A nanobody aimed at this site on ribonuclease VapC, from an unclassified Microbacterium, had to cover a patch of helices and loops where nonpolar side chains lie among charged groups and exposed backbone. Burying the nonpolar parts usually pays, but each polar group covered along the way loses its water and needs another partner. Everything described here, structures and effects alike, came from prediction and was never checked by experiment.

Target sequence: MIVIDVNVLVAAFRQDHPHHEIAHTWLGQALGGFDDVVIPDAVWTGFLRIVTLRGAFAVPSTLDEASDFIRVVVAAPAYLTAAPFTESATRLVALCQESDSTGNLVPDAYIASVALGYDCPVATFDRDFRRFDGVRVVTPST

Starting nanobody: QVQLVETGGGLVQPGGSLRLSCTASGFDYETLPYTWYRQAPGKQRELVAVIFDEFGMTNYTDSVRGRFTISRDNTKNMVYLQMNSLKPEDTAVYYCNVKRDFSWGQGTQVTVSS

Predicted structure:
């Protein structure tokens, strides 16, 4: 079981992303594998925001392009929609306090809290995930 | 609704070969993954093989790797499982599916008997 961070989905989707080939290959292997791949709804919200945002890429993605990618990913045999955890808001705040995570770091803390709830690693290109005690990090690689 | 039809099962001797076919109807499947599962008597259904054209990947459970080949013909909307070097432990009902939680077809019986 592994939780996917937003930056892995963005890289796998955007051909002009520096990590595209690594992320696309790695994500395909994970989604076609035998271990569950967890993508919380909040991660999909972050994905949609980033890929359609003017200024994030030379040409923003359309909603149709993003929707086609989402449809393919959620059809994968390994895909698992994250279920809400009991006391998830309290656990998120506690994790933010322990890691001194505020503002733009709160979405990372949320992803870390889901990974802790499942007792599984986070797949991410962001090494700053190591700030969350007890969170294991996997960086996609060939 | 989407329907999955498995065909090509039968009785074969150990070391023999079979080719299973999966037809999906009801909407466009070109980008979706296809999976083969099998269920032996008294056992849980297990994943056998995956084809996921969007990512250019195939995968197999270890017990069939090198013996089974999954393939796809988009012009016929068909997915195949070529099963070579069949063993008695391959005896099962074989199912195809396009999504982990999707409805199951009737499957096709494969019997490998000495």
């Amino acid at each position: 079981m592994i939780v996917i961070d937003v930056n892995v989905l963005v890289a796998a989707f955007r051909q002009d992303h520096p990590h595209h080939e690594i992320a696309h290959t790695w994500l395909g292997q994970a989604l076609g594998g035998f271990d569950d791949v967890v993508i919380p709804d909040a991660v999909w919200t972050g994905f949609l925001r980033i890929v359609t945002l003017r200024g994030a890429f030379a040409v923003p993605s359309t909603l149709d392009e993003a929707s086609d990618f989402i449809r393919v990913v959620v059809a994968a045999p390994a895909y698992l929609t994250a279920a809400p955890f009991t006391e998830s808001a309290t656990r998120l705040v506690a994790l933010c306090q322990e890691s001194d995570s505020t503002g733009n770091l709160v979405p990372d803390a949320y992803i870390a809290s889901v990974a802790l709830g499942y007792d599984c690693p986070v797949a991410t290109f962001d090494r700053d995930f190591r700030r969350f005690d007890g969170v294991r990090v996997v960086t996609p690689s060939t | 609704q989407v329907q999955l039809v498995e065909t090509g099962g039968g009785l074969v001797q150990p070391g023999g070969s079979l080719r299973l076919s999966c037809t999906a109807s009801g909407f466009d499947y070109e980008t979706l993954p296809y999976t083969w599962y099998r269920q032996a008597p008294g056992k849980q259904r297990e994943l056998v093989a995956v084809i996921f054209d969007e990512f250019g990947m195939t995968n197999y459970t270890d017990s069939v790797r090198g013996r089974f080949t999954i393939s796809r013909d988009n012009t016929k909307n068909m997915v195949y499982l070529q099963m070579n070097s069949l063993k008695p432990e391959d005896t099962a009902v074989y199912y195809c599916n396009v999504k982990r939680d999707f409805s199951w077809g009737q499957g096709t019986q494969v019997t490998v008997s000495s």

Numbering runs sequentially along each chain, without an antibody scheme. Mutations were always in the binder, and each mutant was built from and compared with the template, meaning the best design up to that point.

With Thr31→Ile, Phe52→Ala and Phe55→Trp, predicted affinity fell. In the starting binder, Thr31 of CDR1 hydrogen-bonded to target Arg71. In CDR2, Phe52 lay against target Val72 and Ala76, while Phe55 covered target His24, Leu27, Gly28 and Leu31. The mutant could not be placed reliably, so the lost hydroxyl and the two changes in size were all possible causes.

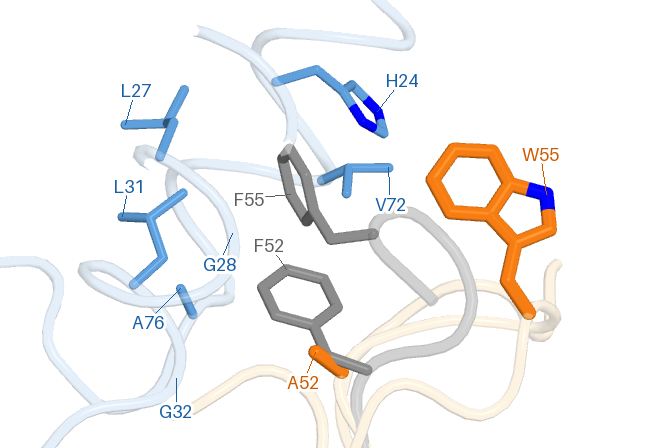
Phe55→Trp and Phe52→Ala overlaid on the earlier pose near target His24, Leu31 and Val72, with old side chains gray, new ones orange and target residues blue. Throughout, dashed lines are the polar contacts of just the one model drawn; the text follows the consensus of the predictions, so the two can differ.

Phe55→Val with Arg100→His was disfavored by the calculation. Arg100, in CDR3, had formed a salt bridge with target Asp36 and touched target Pro77. The new pose was uncertain, but histidine is shorter and mostly neutral, and valine offers much less surface than a phenyl ring.

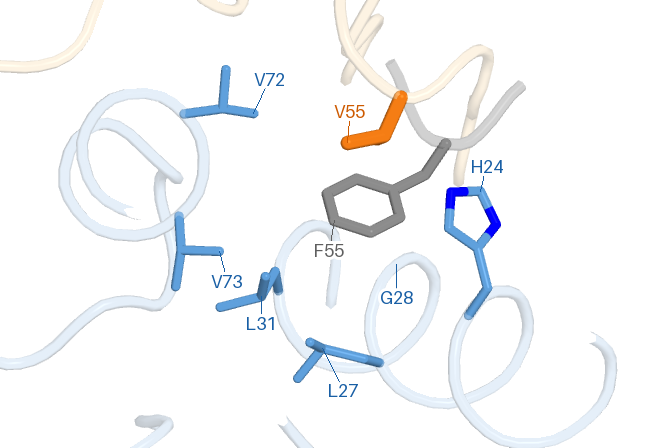
Phe55→Val beside target His24, Leu27, Gly28 and Leu31.

Computed binding went down for Pro33→Leu, Phe52→Tyr, Val98→Pro and Arg100→Gln. Binder Pro33 had rested on target Ala75 and Pro77, whereas Val98 only grazed that alanine. No dependable pose emerged. Moving prolines may have disturbed the loops, and glutamine could not keep the salt bridge.

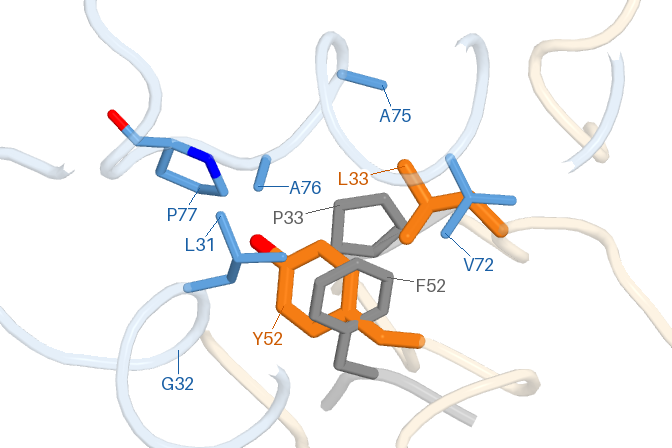
Phe52→Tyr and Pro33→Leu near target Val72, Ala75, Ala76 and Pro77.

Glu54→Phe, on its own, raised predicted affinity sharply. The CDR2 glutamate had lain against target Val72, an awkward neighbor for a carboxylate. Phenylalanine kept that contact and also reached target Phe69, so the gain probably came from trading a charge for nonpolar packing. Binder Thr31 lost its hydrogen bond to target Arg71, an evidently affordable price. This mutant became the template.

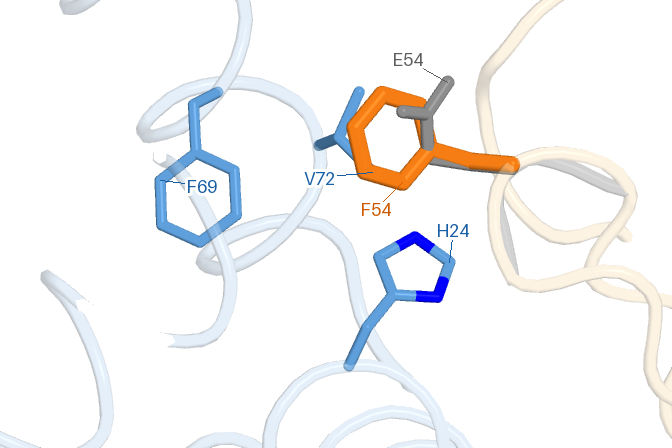
Glu54→Phe with target His24, Phe69 and Val72.

The combination Thr31→Ile, Phe54→Gly and Lys99→Asn was expected to be a weaker binder. Glycine made a backbone hydrogen bond to target His24 but gave up the ring's packing on target Phe69 and Val72, the likeliest cost. Binder Ile31 and Phe55 both settled against that valine without rescuing the design, and Asn99 in CDR3 only brushed target Ala75, where the lysine had packed.

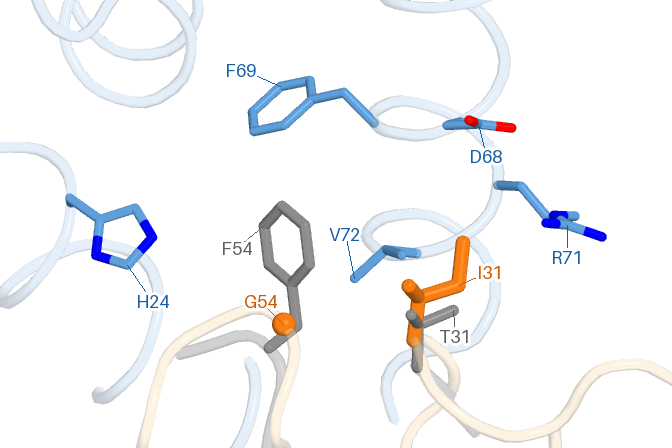
Phe54→Gly and Thr31→Ile near target His24, Phe69, Arg71 and Val72.

Predicted affinity fell steeply with Leu32→Trp, Phe52→Lys, Phe55→Leu and Arg100→Ala. Binder Leu32 had only skimmed target Arg71, Val72 and Ala75. With no trustworthy pose, the causes could not be separated, although the set put a charge where Phe52 had met nonpolar residues, removed the Phe55 ring and ruled out the salt bridge to target Asp36.

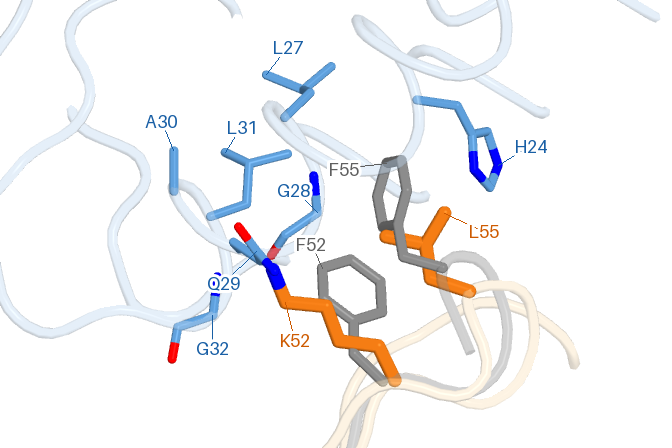
Phe55→Leu and Phe52→Lys overlaid on the earlier pose, beside target His24, Leu27, Gly28 and Leu31.

The calculation strongly disfavored Leu32→Asn, Pro33→Arg, Asn59→Val and Lys99→Gly, and gave no reliable placement. Binder Asn59, in CDR2, had hydrogen-bonded to the backbone of target Gly32, which a valine side chain cannot do. Arginine was also a bulky, charged substitute for a proline that had sat on target Ala75 and Pro77.

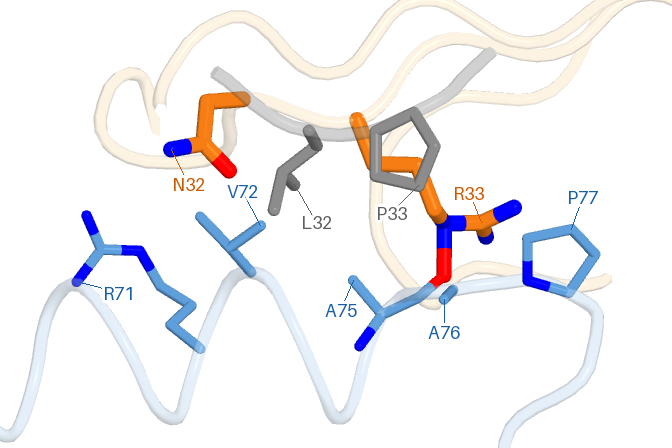
Pro33→Arg and Leu32→Asn near target Arg71, Ala75 and Pro77.

Computed binding went up with Met57→Val and Arg100→Lys. Lysine gave up the salt bridge to target Asp36, but hydrogen-bonded to the backbone of target Pro77 and Tyr79, packed against that tyrosine, and made a main-chain hydrogen bond with target Ala75. Its ammonium group plausibly suited the loop's exposed carbonyls. In CDR2, Val57 touched target Gly28 and Gln29 where methionine had touched Gly28 and Gly32, and binder Asn59 gained contact with target Phe34. Either mutation could have been responsible, and both entered the template.

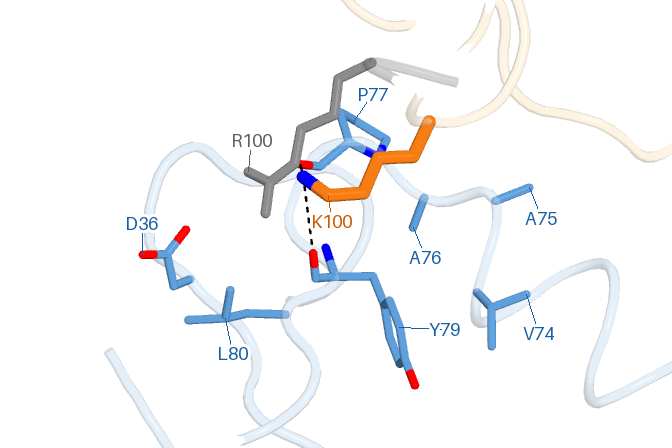
Arg100→Lys with target Asp36, Ala75, Pro77 and Tyr79.

Phe52→Leu with Phe54→Ala lowered predicted affinity. Leucine shifted from target Val72 and Ala76 to target Leu31 and Gly32, while alanine kept Val72 but could not reach Phe69. Binder Pro33, Asn59 and Lys100 also lost packing. As with glycine, the missing ring at position 54 was a reasonable suspect.

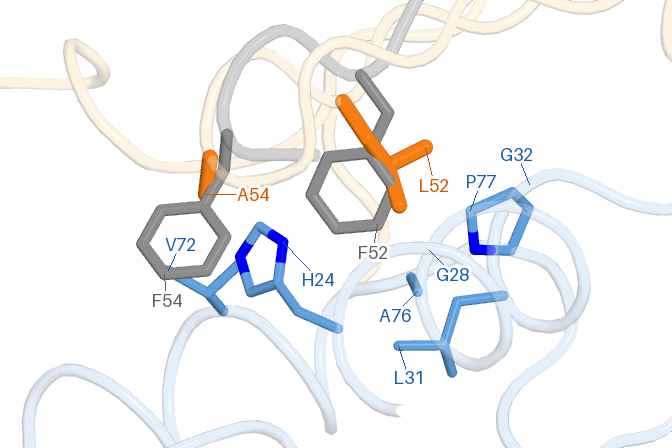
Phe52→Leu and Phe54→Ala near target Leu31, Gly32, Val72 and Ala76.

Thr31→Val, Leu32→Met, Pro33→Met and Lys100→Tyr gave what was expected to be a much weaker binder. The methionines found nonpolar partners, Met32 at target Val72 and Met33 at target Ala75 and Pro77, while Val31 made no lasting contact. Tyrosine, however, merely grazed target Ala75 and kept none of the lysine's hydrogen bonds, probably the main loss.

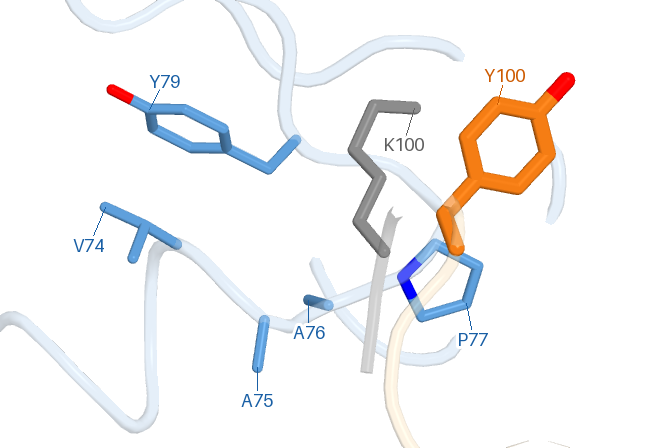
Lys100→Tyr beside target Ala75, Pro77 and Tyr79.

Computed binding dropped a long way for Thr31→Ile, Thr35→Leu, Phe52→Tyr and Phe54→Leu. Binder Thr35 had packed against target Pro77, where leucine might have been too large, and tyrosine added a hydroxyl near nonpolar target residues. The Phe54 ring was also gone. The pose was too uncertain to test these explanations.

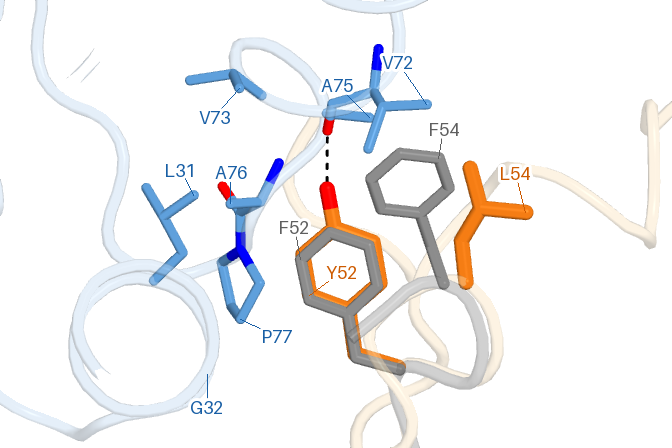
Phe52→Tyr and Phe54→Leu near target Leu31, Val72 and Ala76.

The calculation favored Leu32→Tyr, Pro33→Ala and Phe52→Leu. Tyrosine lay across target Arg71, Val72 and Ala75, where leucine had made only glancing contact, and binder Glu30 gained a salt bridge to that arginine. Ala33 kept target Ala75 but let go of Pro77. Leu52 fitted against target Leu31, Gly32 and Ala76, and binder Phe55 extended to target Val72.

Leu52 had earlier failed alongside Ala54, so its value may have depended on its neighbors, or the CDR1 changes may have supplied the gain. All three mutations were carried into the template.

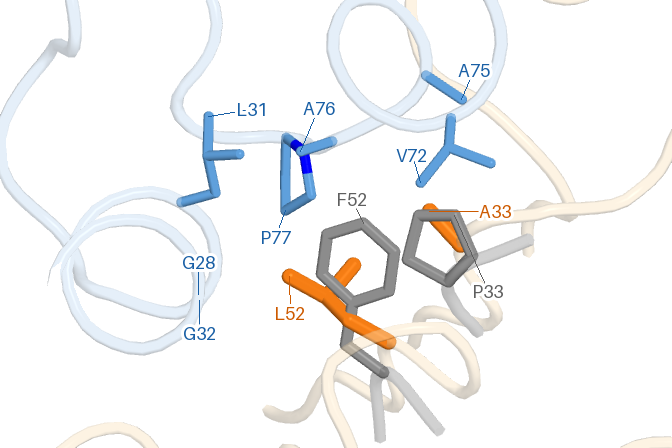
Phe52→Leu and Pro33→Ala with target Leu31, Gly32, Ala75 and Ala76.

Asp28→Thr with Lys99→Asn left predicted affinity about level. Binder position 28, in CDR1, had no persistent target contact either way, and asparagine packed on target Ala75 as lysine had. The binder's Glu30 salt bridge and some Lys100 packing disappeared at little apparent cost. The template stayed as it was.

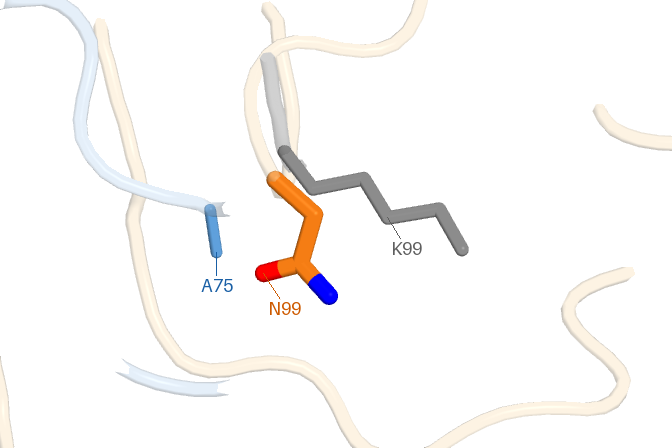
Lys99→Asn next to target Ala75.

Glu30→Asp alone made no appreciable difference to computed binding and was not kept. The shorter CDR1 acid retained the salt bridge to target Arg71 while losing its packing there, which suggested that this packing mattered little.

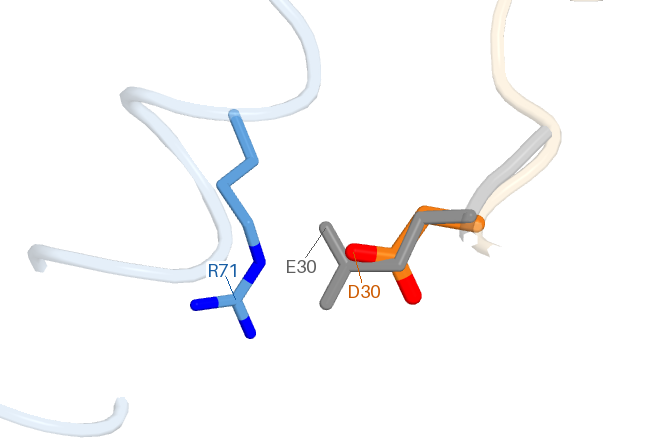
Glu30→Asp next to target Arg71.

Tyr32→Phe, Leu52→Ser, Phe55→Tyr and Asn59→Ala were heavily disfavored. No credible pose was obtained. Serine would have withdrawn nonpolar surface from target Leu31 and Ala76, Tyr55 would have brought a hydroxyl toward the target's leucines, and alanine could not reproduce the side-chain hydrogen bond to target Gly32.

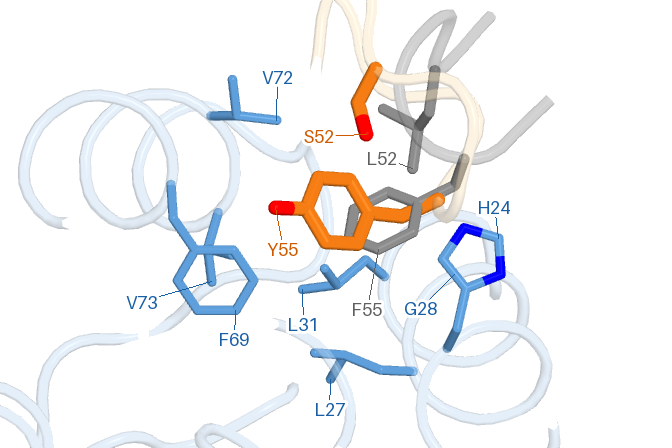
Phe55→Tyr and Leu52→Ser near target His24, Leu27, Leu31 and Val72.

Predicted affinity rose with Thr31→Ile, Gly56→Asp, Lys99→Asn and Phe102→Ser. The contacts did not explain why. Binder positions 31, 56 and 102 had no stable target contact before or after, and position 99 stayed on target Ala75. The binder even lost the Glu30 salt bridge and Lys100's main-chain bond and packing with that alanine. An effect on loop shape or overall charge was conceivable, and the whole set joined the template.

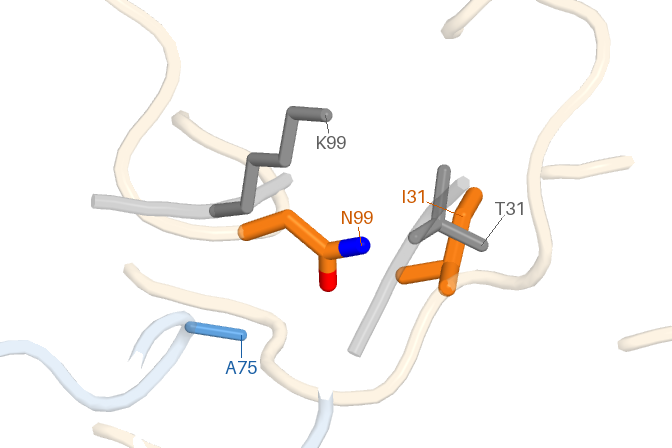
Lys99→Asn and Thr31→Ile, with target Ala75.

Computed binding went far down with Phe55→Leu, Asn59→Thr and Asn99→Met. Threonine preserved the hydrogen bond to the backbone of target Gly32, but methionine lost hold of target Ala75. Leu55 touched only target Val72, abandoning His24, Leu27, Gly28 and Leu31, and binder Tyr32 and Leu52 also lost contacts. Uncovering that helix face seemed the most likely cause.

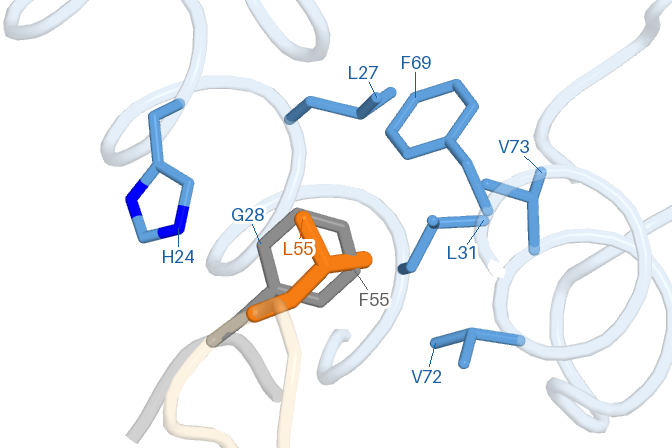
Phe55→Leu with target His24, Leu27, Leu31 and Val72.

Tyr32→Val, Leu52→Asn and Phe54→Ala were expected to make a far weaker binder. Val32 only brushed target Ala75, Asn52 scarcely reached target Ala76, and Ala54 kept target Val72 while losing His24 and Phe69. Binder Phe55 also slipped off target Leu27. Together, the smaller or more polar side chains appeared to hollow out the interface.

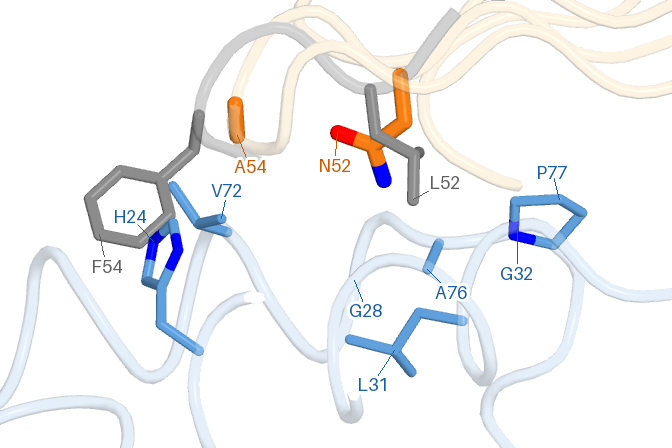
Leu52→Asn and Phe54→Ala near target His24, Leu31, Val72 and Ala76.

The best design overall was therefore the template carrying Thr31→Ile, Leu32→Tyr, Pro33→Ala, Phe52→Leu, Glu54→Phe, Gly56→Asp, Met57→Val, Lys99→Asn, Arg100→Lys and Phe102→Ser. Its interface was modelled with confidence, and its predicted affinity was far above that of the start.

Final nanobody: QVQLVETGGGLVQPGGSLRLSCTASGFDYEIYAYTWYRQAPGKQRELVAVILDFFDVTNYTDSVRGRFTISRDNTKNMVYLQMNSLKPEDTAVYYCNVNKDSSWGQGTQVTVSS

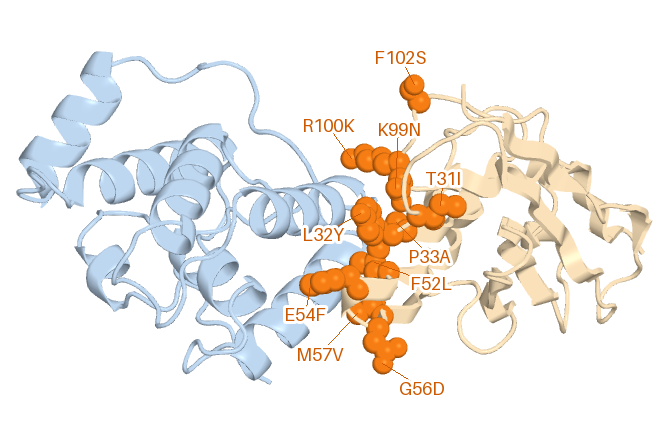
The whole final complex, with the target pale blue, the binder pale orange and side chains that differ from the start as orange spheres.

Above all, the predictions favored a nonpolar CDR2 against the target's helices: Phe54 on target His24, Phe69 and Val72, Phe55 across target His24, Leu27, Gly28 and Leu31, and Leu52 by target Leu31 and Ala76. Only Phe54 was shown by a single mutation to help, but every mutant that replaced either ring fared worse. Around that core, the favored design had an aromatic residue at binder position 32 over target Arg71 and Val72, a small one at 33 by target Ala75, and a hydrogen-bonding side chain at 59 for the backbone of target Gly32. Lys100 served the backbone of target Pro77 and Tyr79, while framework Leu47 and Thr61 covered target Phe34.

Salt bridges to target Asp36 and Arg71 appeared dispensable. The calculations argued against a charge or a small side chain at binder position 54 and, with the caution due to combined mutations, against polar residues at 52, resizing Phe55, or losing the positive side chain at 100.